Client: The surface my nanobody covers is mostly helical and belongs to a winged helix-turn-helix transcriptional regulator from Bacillales.

The target is: MDKELVIELERIVREISVIVKRKGRDILNDFPITPPQFTALVWLQEEGDMTIGELSQKMYLACSTMTDLVDRMEKNDVVERVRDTRDRRVVRIHLLDKGVALIQDVMKARQAYLSEVMSHFSEDEIKEILKHLSLLHQEMNK

The starting nanobody is: QVQLVESGGGLVQVGGSLRLSCVVSGSIASLNQIGWYRQAPGKRREMVADIFGAGVTIYAGSVKGRFTISRDNAKKTSYLQMNNVKPEDTGVYYCRLQLMLAYWGQGTQVTVSS

A model of the two together, with the target as the first chain:
């Protein structure tokens, strides 16, 4: 392993992460949703209905903090609490249509930014970026 | 609850063909990133093929040109068509679905005999 390549790769990945986080936060300024609320909605869309405990664990937040976030999201009609059909003691958070629409609008804005950034790249260059980032992502997600 | 079930494994002669299937169950809108991995005895699990929401595919160099990955979103199924198989293709083949979390199937054995 070439040490100079690893040094540069670590720097580039770290700097891209900072930029993406900042731009994501800036985009959300135009929507009635905070960054942690958006993250919770994405978990619910991708993984399905989840309990407060599951969400708090995945998001590394205290259960009381997650409860407050869910309360605010429920007041905004983007999620609702539902009882589990198999165990009525279990309450899960369910993503509502307004929440789905918000995710779609935010993702559209994020994708428009990325498309503009890559507007000077050829289709082949974009495919190579996708391939190599995906391989890295899979290795990091082991 | 998301579950992945592989099928189609078995014994195949060198140079032959085999088609693996992976059926995904649970509340899932799409198979945005689904792929196949394999593990030979005593070796690490390695990526074989992956397919993304935009239809872009990646293959390990050792299988490129011989294997083809595809998916059917309506059936929630991914397929791995294995052509011109070699002894080195022997192993347990696992389906992997990437959402926020990674989900794995139990695997299906493929054995290539001479």
């Amino acid at each position: 392993m070439d040490k100079e390549l690893v040094i540069e790769l670590e720097r580039i990945v770290r700097e891209i992460s900072v930029i993406v986080k900042r731009k994501g936060r800036d985009i959300l300024n135009d929507f009635p949703i905070t960054p942690p609320q958006f993250t919770a909605l994405v978990w619910l869309q991708e993984e399905g209905d989840m309990t407060i405990g599951e969400l708090s664990q995945k998001m590394y937040l205290a259960c009381s903090t997650m409860t407050d976030l869910v309360d605010r999201m429920e007041k905004n009609d983007v999620v609702e609490r539902v009882r589990d059909t198999r165990d009525r003691r279990v309450v899960r958070i369910h993503l509502l249509d307004k929440g789905v629409a918000l995710i779609q609008d935010v993702m559209k804005a994020r994708q428009a930014y990325l498309s503009e950034v890559m507007s000077h790249f050829s289709e082949d260059e974009i495919k190579e970026i996708l391939k190599h980032l995906s391989l890295l992502h899979q290795e990091m997600n082991k | 609850q998301v579950q992945l079930v592989e099928s189609g494994g078995g014994l195949v002669q060198v140079g032959g063909s085999l088609r693996l299937s992976c059926v995904v169950s649970g509340s899932i809108a799409s198979l945005n990133q689904i792929g196949w991995y394999r593990q030979a005895p005593g070796k690490r699990r390695e990526m074989v093929a992956d397919i993304f929401g935009a239809g872009v595919t990646i293959y390990a160099g050792s299988v490129k040109g011989r294997f083809t990955i595809s998916r059917d979103n309506a059936k929630k199924t991914s397929y791995l068509q294995m052509n011109n198989v070699k002894p080195e293709d022997t192993g347990v083949y696992y389906c992997r679905l990437q959402l926020m979390l990674a989900y794995w199937g139990q695997g299906t054995q493929v054995t290539v005999s001479s």

Consultant: Every structure and outcome here is computed, not measured. Numbering runs sequentially along each chain, without an antibody scheme.

Client: Hypothetically, would changing the binder's leucine 99 to glutamine, in CDR3, make predicted binding worse or better?

Consultant: Neither, by prediction. Leu99 packs against target Glu46 and Glu47, whereas glutamine hydrogen-bonds to Glu46's backbone, and binder Asn32 gains a bond to Glu46. The trade seems even, so we keep the start.

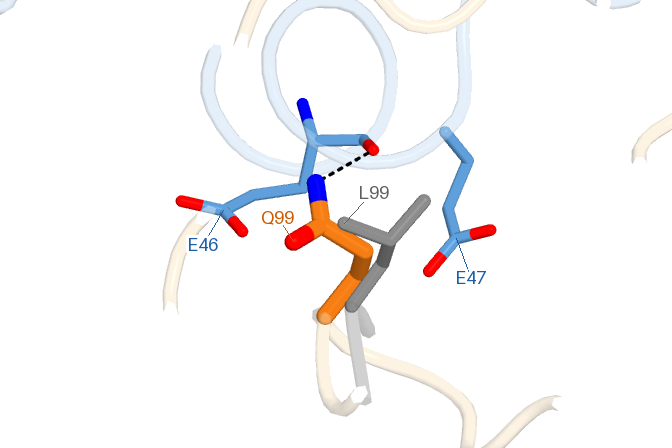
Leucine 99 to glutamine beside target Glu46 and Glu47, with the old side chain gray, the new orange and the target blue. Only one of the repeated predictions is pictured each time, with dashes for its possible hydrogen bonds; the text follows the consensus of the predictions, so the two can differ.

Client: Is the interaction likely to be reinforced by combining alanine 29 to serine, leucine 99 to glutamine and leucine 101 to glutamate?

Consultant: Yes, likely reinforced, and this becomes the working design. Glu101 keeps leucine's packing on target Trp43 and backbone bond to Glu47, adding a salt bridge to Lys58. Gln99 bonds as before. In CDR1, Ser29 grazes target Gln45, while Ser27, Ile28 and Asn32 engage Glu47 or Glu46. The salt bridge plausibly helps, but this design cannot apportion credit.

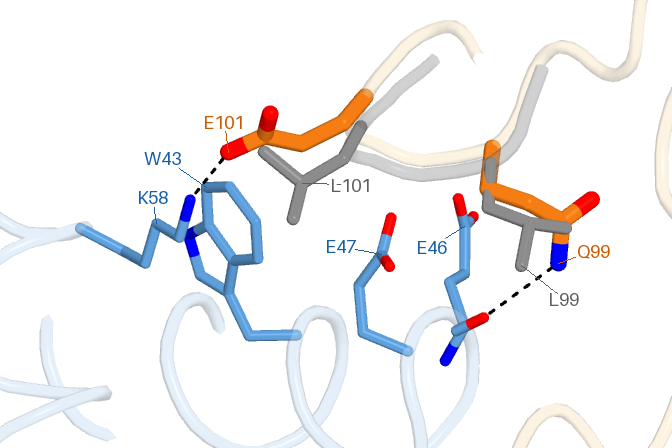
Leucine 101 to glutamate and leucine 99 to glutamine, with target Trp43, Glu46, Glu47 and Lys58.

Client: Relative to the working design, would methionine 100 to lysine be expected to raise or lower binding?

Consultant: Lower it sharply, most likely. Met100 lies against target Trp43, Glu46 and Glu47, its backbone bonding to both glutamates. Lysine yields no reliable pose. Despite the nearby acids, this spot may need an uncharged side chain.

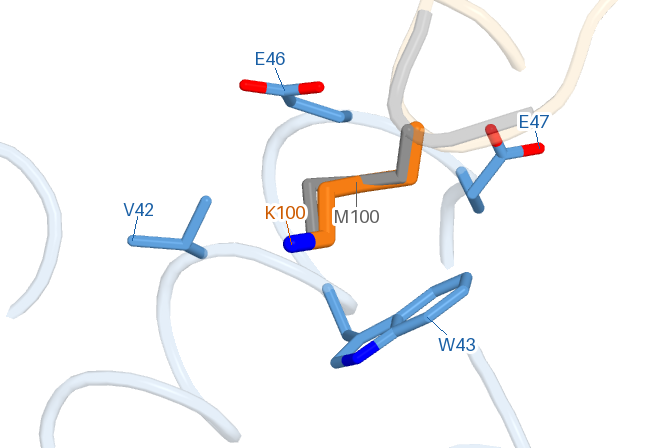
Methionine 100 to lysine near target Trp43, Glu46 and Glu47.

Client: Would valine 56 to isoleucine, in CDR2, make modelled binding worse or better?

Consultant: Neither, in the model. Valine only brushes target Leu130, and the larger isoleucine packs against it. Binder Asp50 gains a hydrogen bond to target Gln138, but Tyr37 stops packing there. With no net benefit, valine stays.

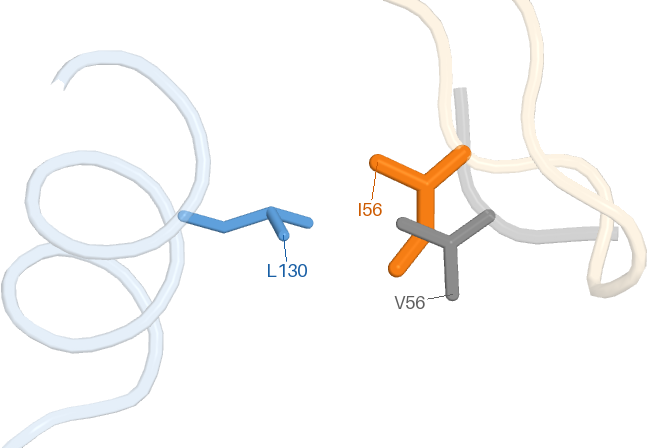
Valine 56 to isoleucine beside target Leu130.

Client: Is the interaction likely to be reinforced by arginine 96 to methionine, in CDR3?

Consultant: No, likely left as is. Both long side chains rest on target Gln138, suggesting the charge is dispensable here. Binder Ser27 loses its bond to target Glu47, while a like-charge approach between binder Arg44 and target Lys142 disappears. We keep arginine.

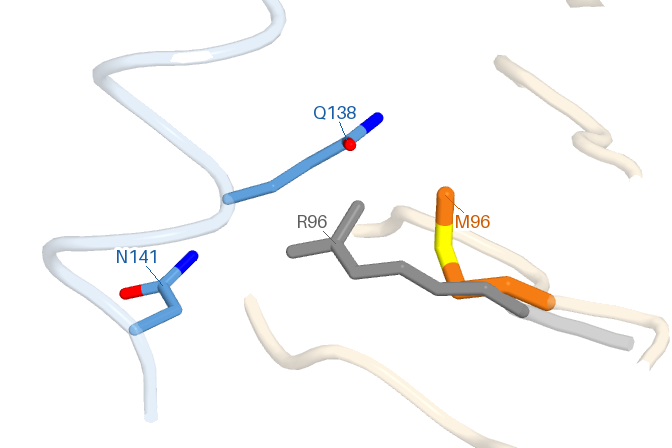
Arginine 96 to methionine near target Gln138 and Asn141.

Client: Would serine 27 to tyrosine, asparagine 32 to histidine and valine 56 to tyrosine together be expected to raise or lower binding?

Consultant: Lower it greatly, most likely. Ser27 hydrogen-bonds to target Glu47's backbone, Asn32 bonds to Glu46, and Val56 skims Leu130. With rings at all three, no dependable pose emerges. Crowding is possible, but no single substitution can be blamed.

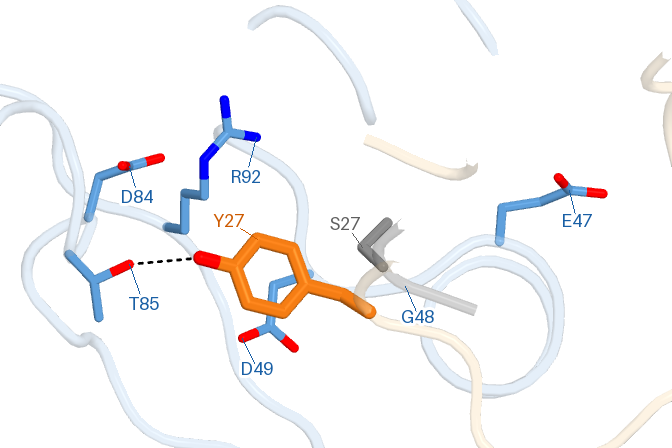
Serine 27 to tyrosine near target Glu47, Gly48 and Asp49.

Client: Would isoleucine 28 to leucine, arginine 96 to glutamate and tyrosine 103 to serine make computed binding worse or better?

Consultant: Far worse, by prediction. Ile28 and Tyr103 pack on target Glu47, Tyr103 also hydrogen-bonds to it, and Arg96 leans on Gln138. The variant cannot be placed confidently. Losing the tyrosine ring or reversing the charge could each contribute.

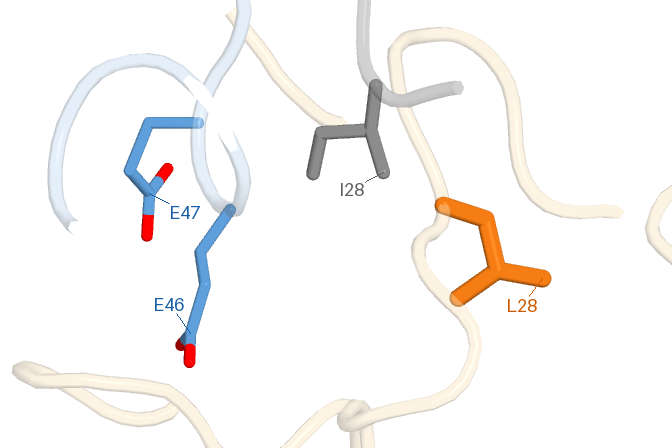
Isoleucine 28 to leucine, overlaid on the earlier pose beside target Glu46 and Glu47.

Client: Is the interaction likely to be reinforced by alanine 54 to serine, in CDR2?

Consultant: Yes, likely reinforced, so Ser54 joins the working design. Neither residue steadily touches the target. Binder Asp50 gains a bond to target Gln138, and binder Arg44 no longer sits near target Lys142. Each shift also appears in an earlier neutral design, so the contacts leave this gain unexplained.

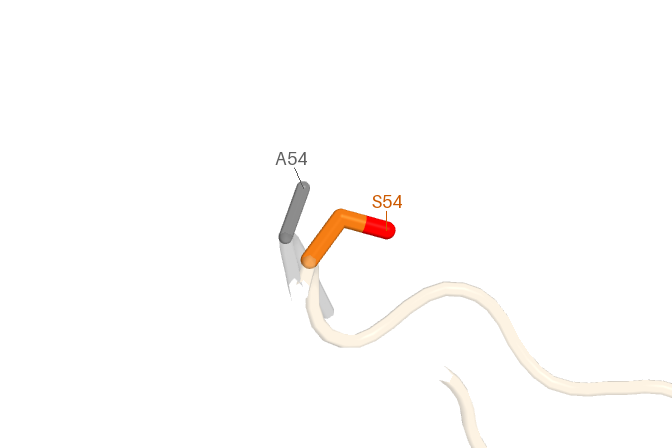
Alanine 54 to serine, with no target residue close enough to draw.

Client: Would serine 27 to glutamate, phenylalanine 52 to histidine and tyrosine 103 to phenylalanine be predicted to raise or lower binding?

Consultant: Lower it steeply, most likely. Ser27 and Tyr103 hydrogen-bond to target Glu47, and Phe52 packs on Leu130. No trustworthy pose remains. The substitutions put an acid near an acid, make a hydrophobic contact more polar and remove a hydroxyl; any could matter.

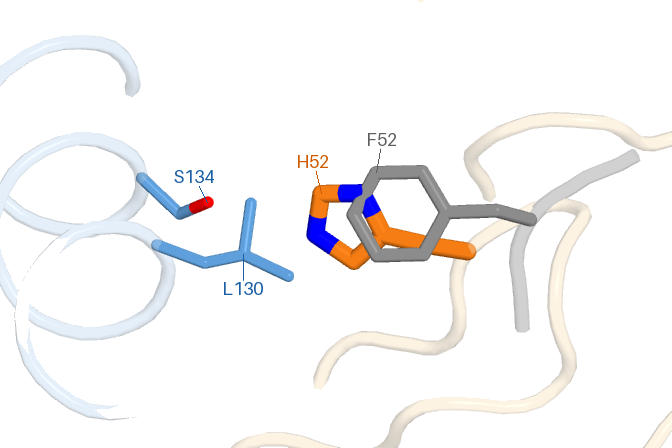
Phenylalanine 52 to histidine near target Leu130 and Ser134.

Client: Would glutamine 98 to leucine, in CDR3, make predicted binding worse or better?

Consultant: Better, in the model, and we carry it forward. Glutamine touches target His137 and hydrogen-bonds to Asn141. Leucine gives up that bond but nestles against Ser134, His137 and Gln138. Binder Arg96 gains a bond to Gln138 and Trp104 packs there, although Asp50's bond and binder Met47's contact with target Leu135 go. A compact hydrophobic side chain apparently fits this helix face well.

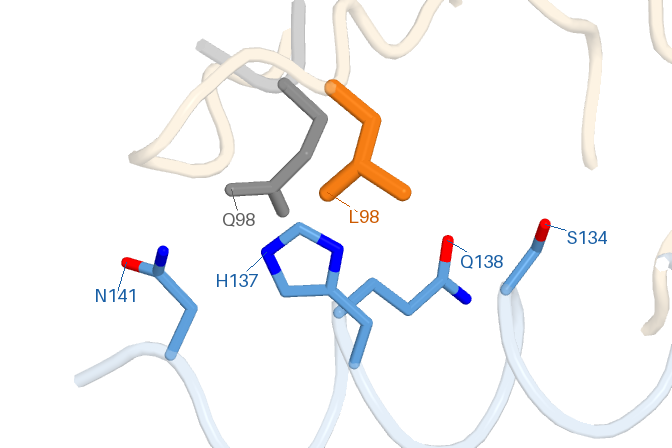
Glutamine 98 to leucine among target Ser134, His137, Gln138 and Asn141.

Client: Is the interaction likely to be reinforced by isoleucine 58 to threonine, arginine 96 to alanine and alanine 102 to glycine?

Consultant: No, likely badly undermined. Ile58 covers target Leu130 and Lys131, while Arg96 and Ala102 meet Gln138. All three shrink, and no convincing pose is found. Their combined loss of packing is a plausible cause.

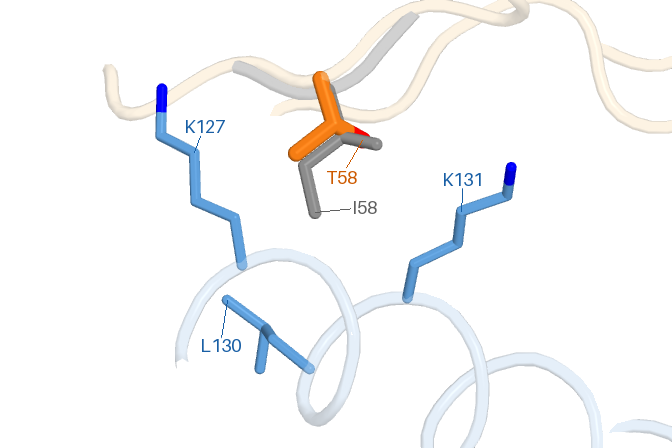
Isoleucine 58 to threonine, overlaid on the earlier pose near target Lys127, Leu130 and Lys131.

Client: Would arginine 96 to asparagine alone be expected to raise or lower binding?

Consultant: Lower it markedly, most likely. Asparagine still hydrogen-bonds to target Gln138 but loses arginine's packing. Binder Tyr37's bond to Gln138 also goes, as do the Ile28 and Gln99 contacts with target Glu47 and Glu46. Since methionine is tolerated in an earlier design, length seems more important than hydrogen bonding.

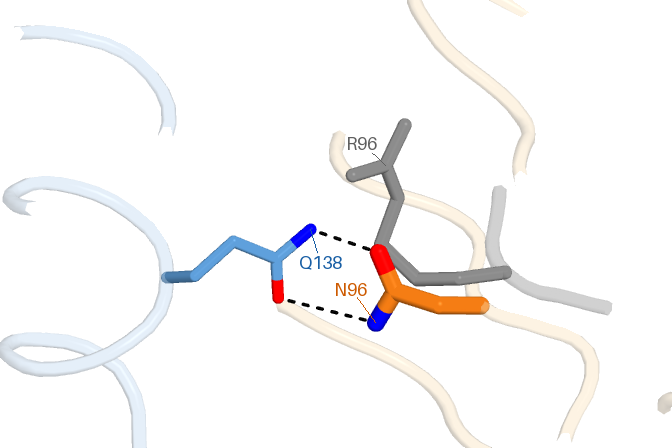
Arginine 96 to asparagine beside target Gln138.

Client: Would methionine 100 to tryptophan make modelled binding worse or better?

Consultant: Worse, by prediction. Tryptophan still touches target Trp43, and its backbone bonds to Asn141, but methionine's packing and backbone bonds with Glu46 and Glu47 vanish. Binder Ile28, Asn32 and Gln99 also let go of those glutamates. The rigid ring probably fits poorly where a flexible chain can settle.

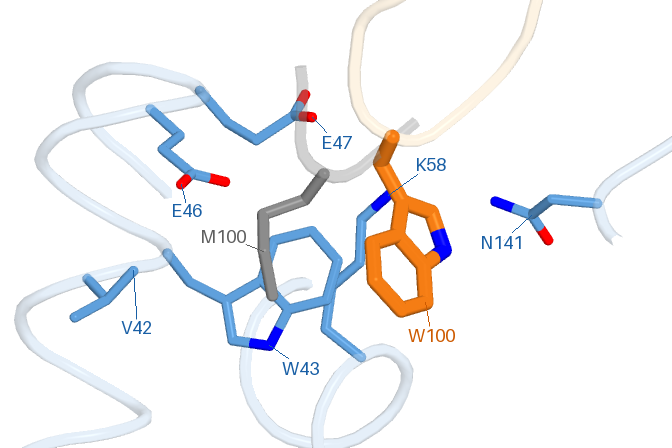
Methionine 100 to tryptophan near target Trp43, Glu46, Glu47 and Asn141.

Client: Is the interaction likely to be reinforced by glutamate 101 to tyrosine?

Consultant: No, likely undermined. Tyrosine packs on target Trp43 and Asn141, giving up glutamate's salt bridge to Lys58 and backbone bond to Glu47. Binder Ile28, Gln99 and Met100 lose contacts with target Glu47 or Glu46, suggesting the charge pair helps position the loop.

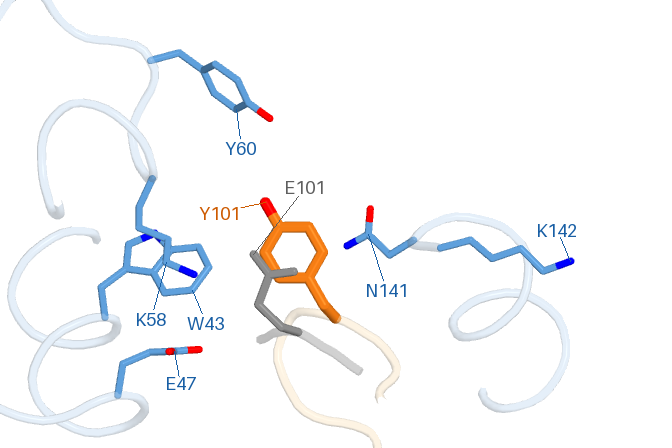
Glutamate 101 to tyrosine near target Trp43, Glu47, Lys58 and Asn141.

Client: Would leucine 98 to tyrosine be predicted to raise or lower binding?

Consultant: Lower it substantially, most likely. Tyrosine keeps leucine's contacts with target His137 and Gln138 but misses Ser134. Binder Gln33 loses its bond to Ser134, and Arg96 and Trp104 stop packing on Gln138. Despite new contacts elsewhere, the ring seems too bulky for its neighbours to sit closely.

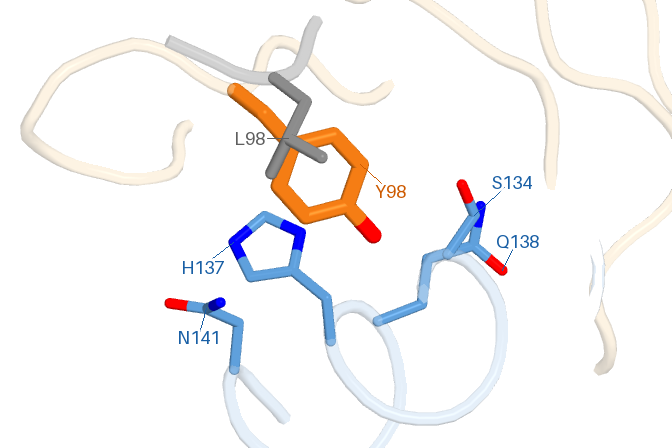
Leucine 98 to tyrosine among target Ser134, His137, Gln138 and Asn141.

Client: Would glutamate 101 to leucine, the starting residue, make computed binding worse or better?

Consultant: Worse, in the model. Leucine here touches only target Asn141, abandoning Trp43, Glu47 and Lys58, and neighbouring binder residues lose the same contacts as with tyrosine. Both uncharged replacements therefore point to the salt bridge's value.

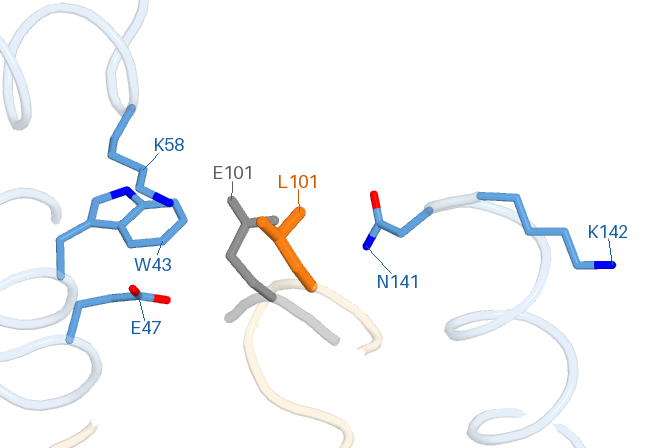
Glutamate 101 to leucine near target Trp43, Glu47, Lys58 and Asn141.

Client: Which design is best overall?

Consultant: The one combining alanine 29 to serine, alanine 54 to serine, glutamine 98 to leucine, leucine 99 to glutamine and leucine 101 to glutamate. It is predicted to bind far better than the start, with moderate confidence in the interface.

Its sequence is: QVQLVESGGGLVQVGGSLRLSCVVSGSISSLNQIGWYRQAPGKRREMVADIFGSGVTIYAGSVKGRFTISRDNAKKTSYLQMNNVKPEDTGVYYCRLLQMEAYWGQGTQVTVSS

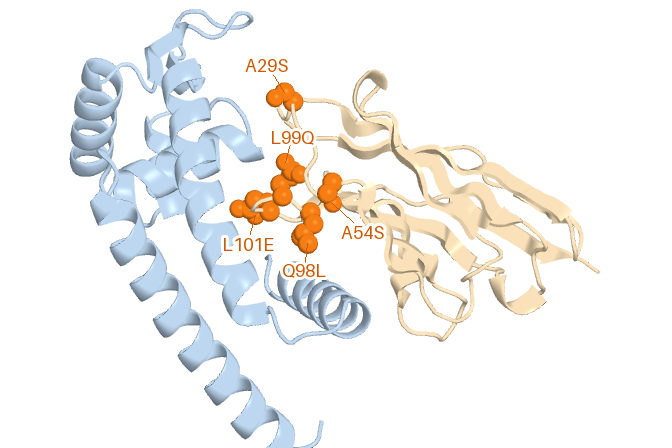
The whole final complex, target pale blue and binder pale orange, with side chains that differ from the start as orange spheres.

Client: What does this target want from a binder?

Consultant: The predictions favor a CDR3 that spans two patches. At target Trp43, Glu46, Glu47 and Lys58, they favor flexible, uncharged methionine at binder position 100 and glutamate at 101, with backbone hydrogen bonds securing the loop. At target Ser134, His137 and Gln138, they favor compact leucine at 98 and a long side chain at 96. Serine at 54 is favored for unclear reasons.

Binder Ser27, Ile28, Asn32 and Tyr103 flank the target's glutamates, and hydrophobic Phe52 and Ile58 cover its Leu130. These look worth keeping, though they are only varied in groups. The predictions argue against bulky rings at 98 and 100, lysine at 100, a short side chain at 96, and losing the negative charge at 101.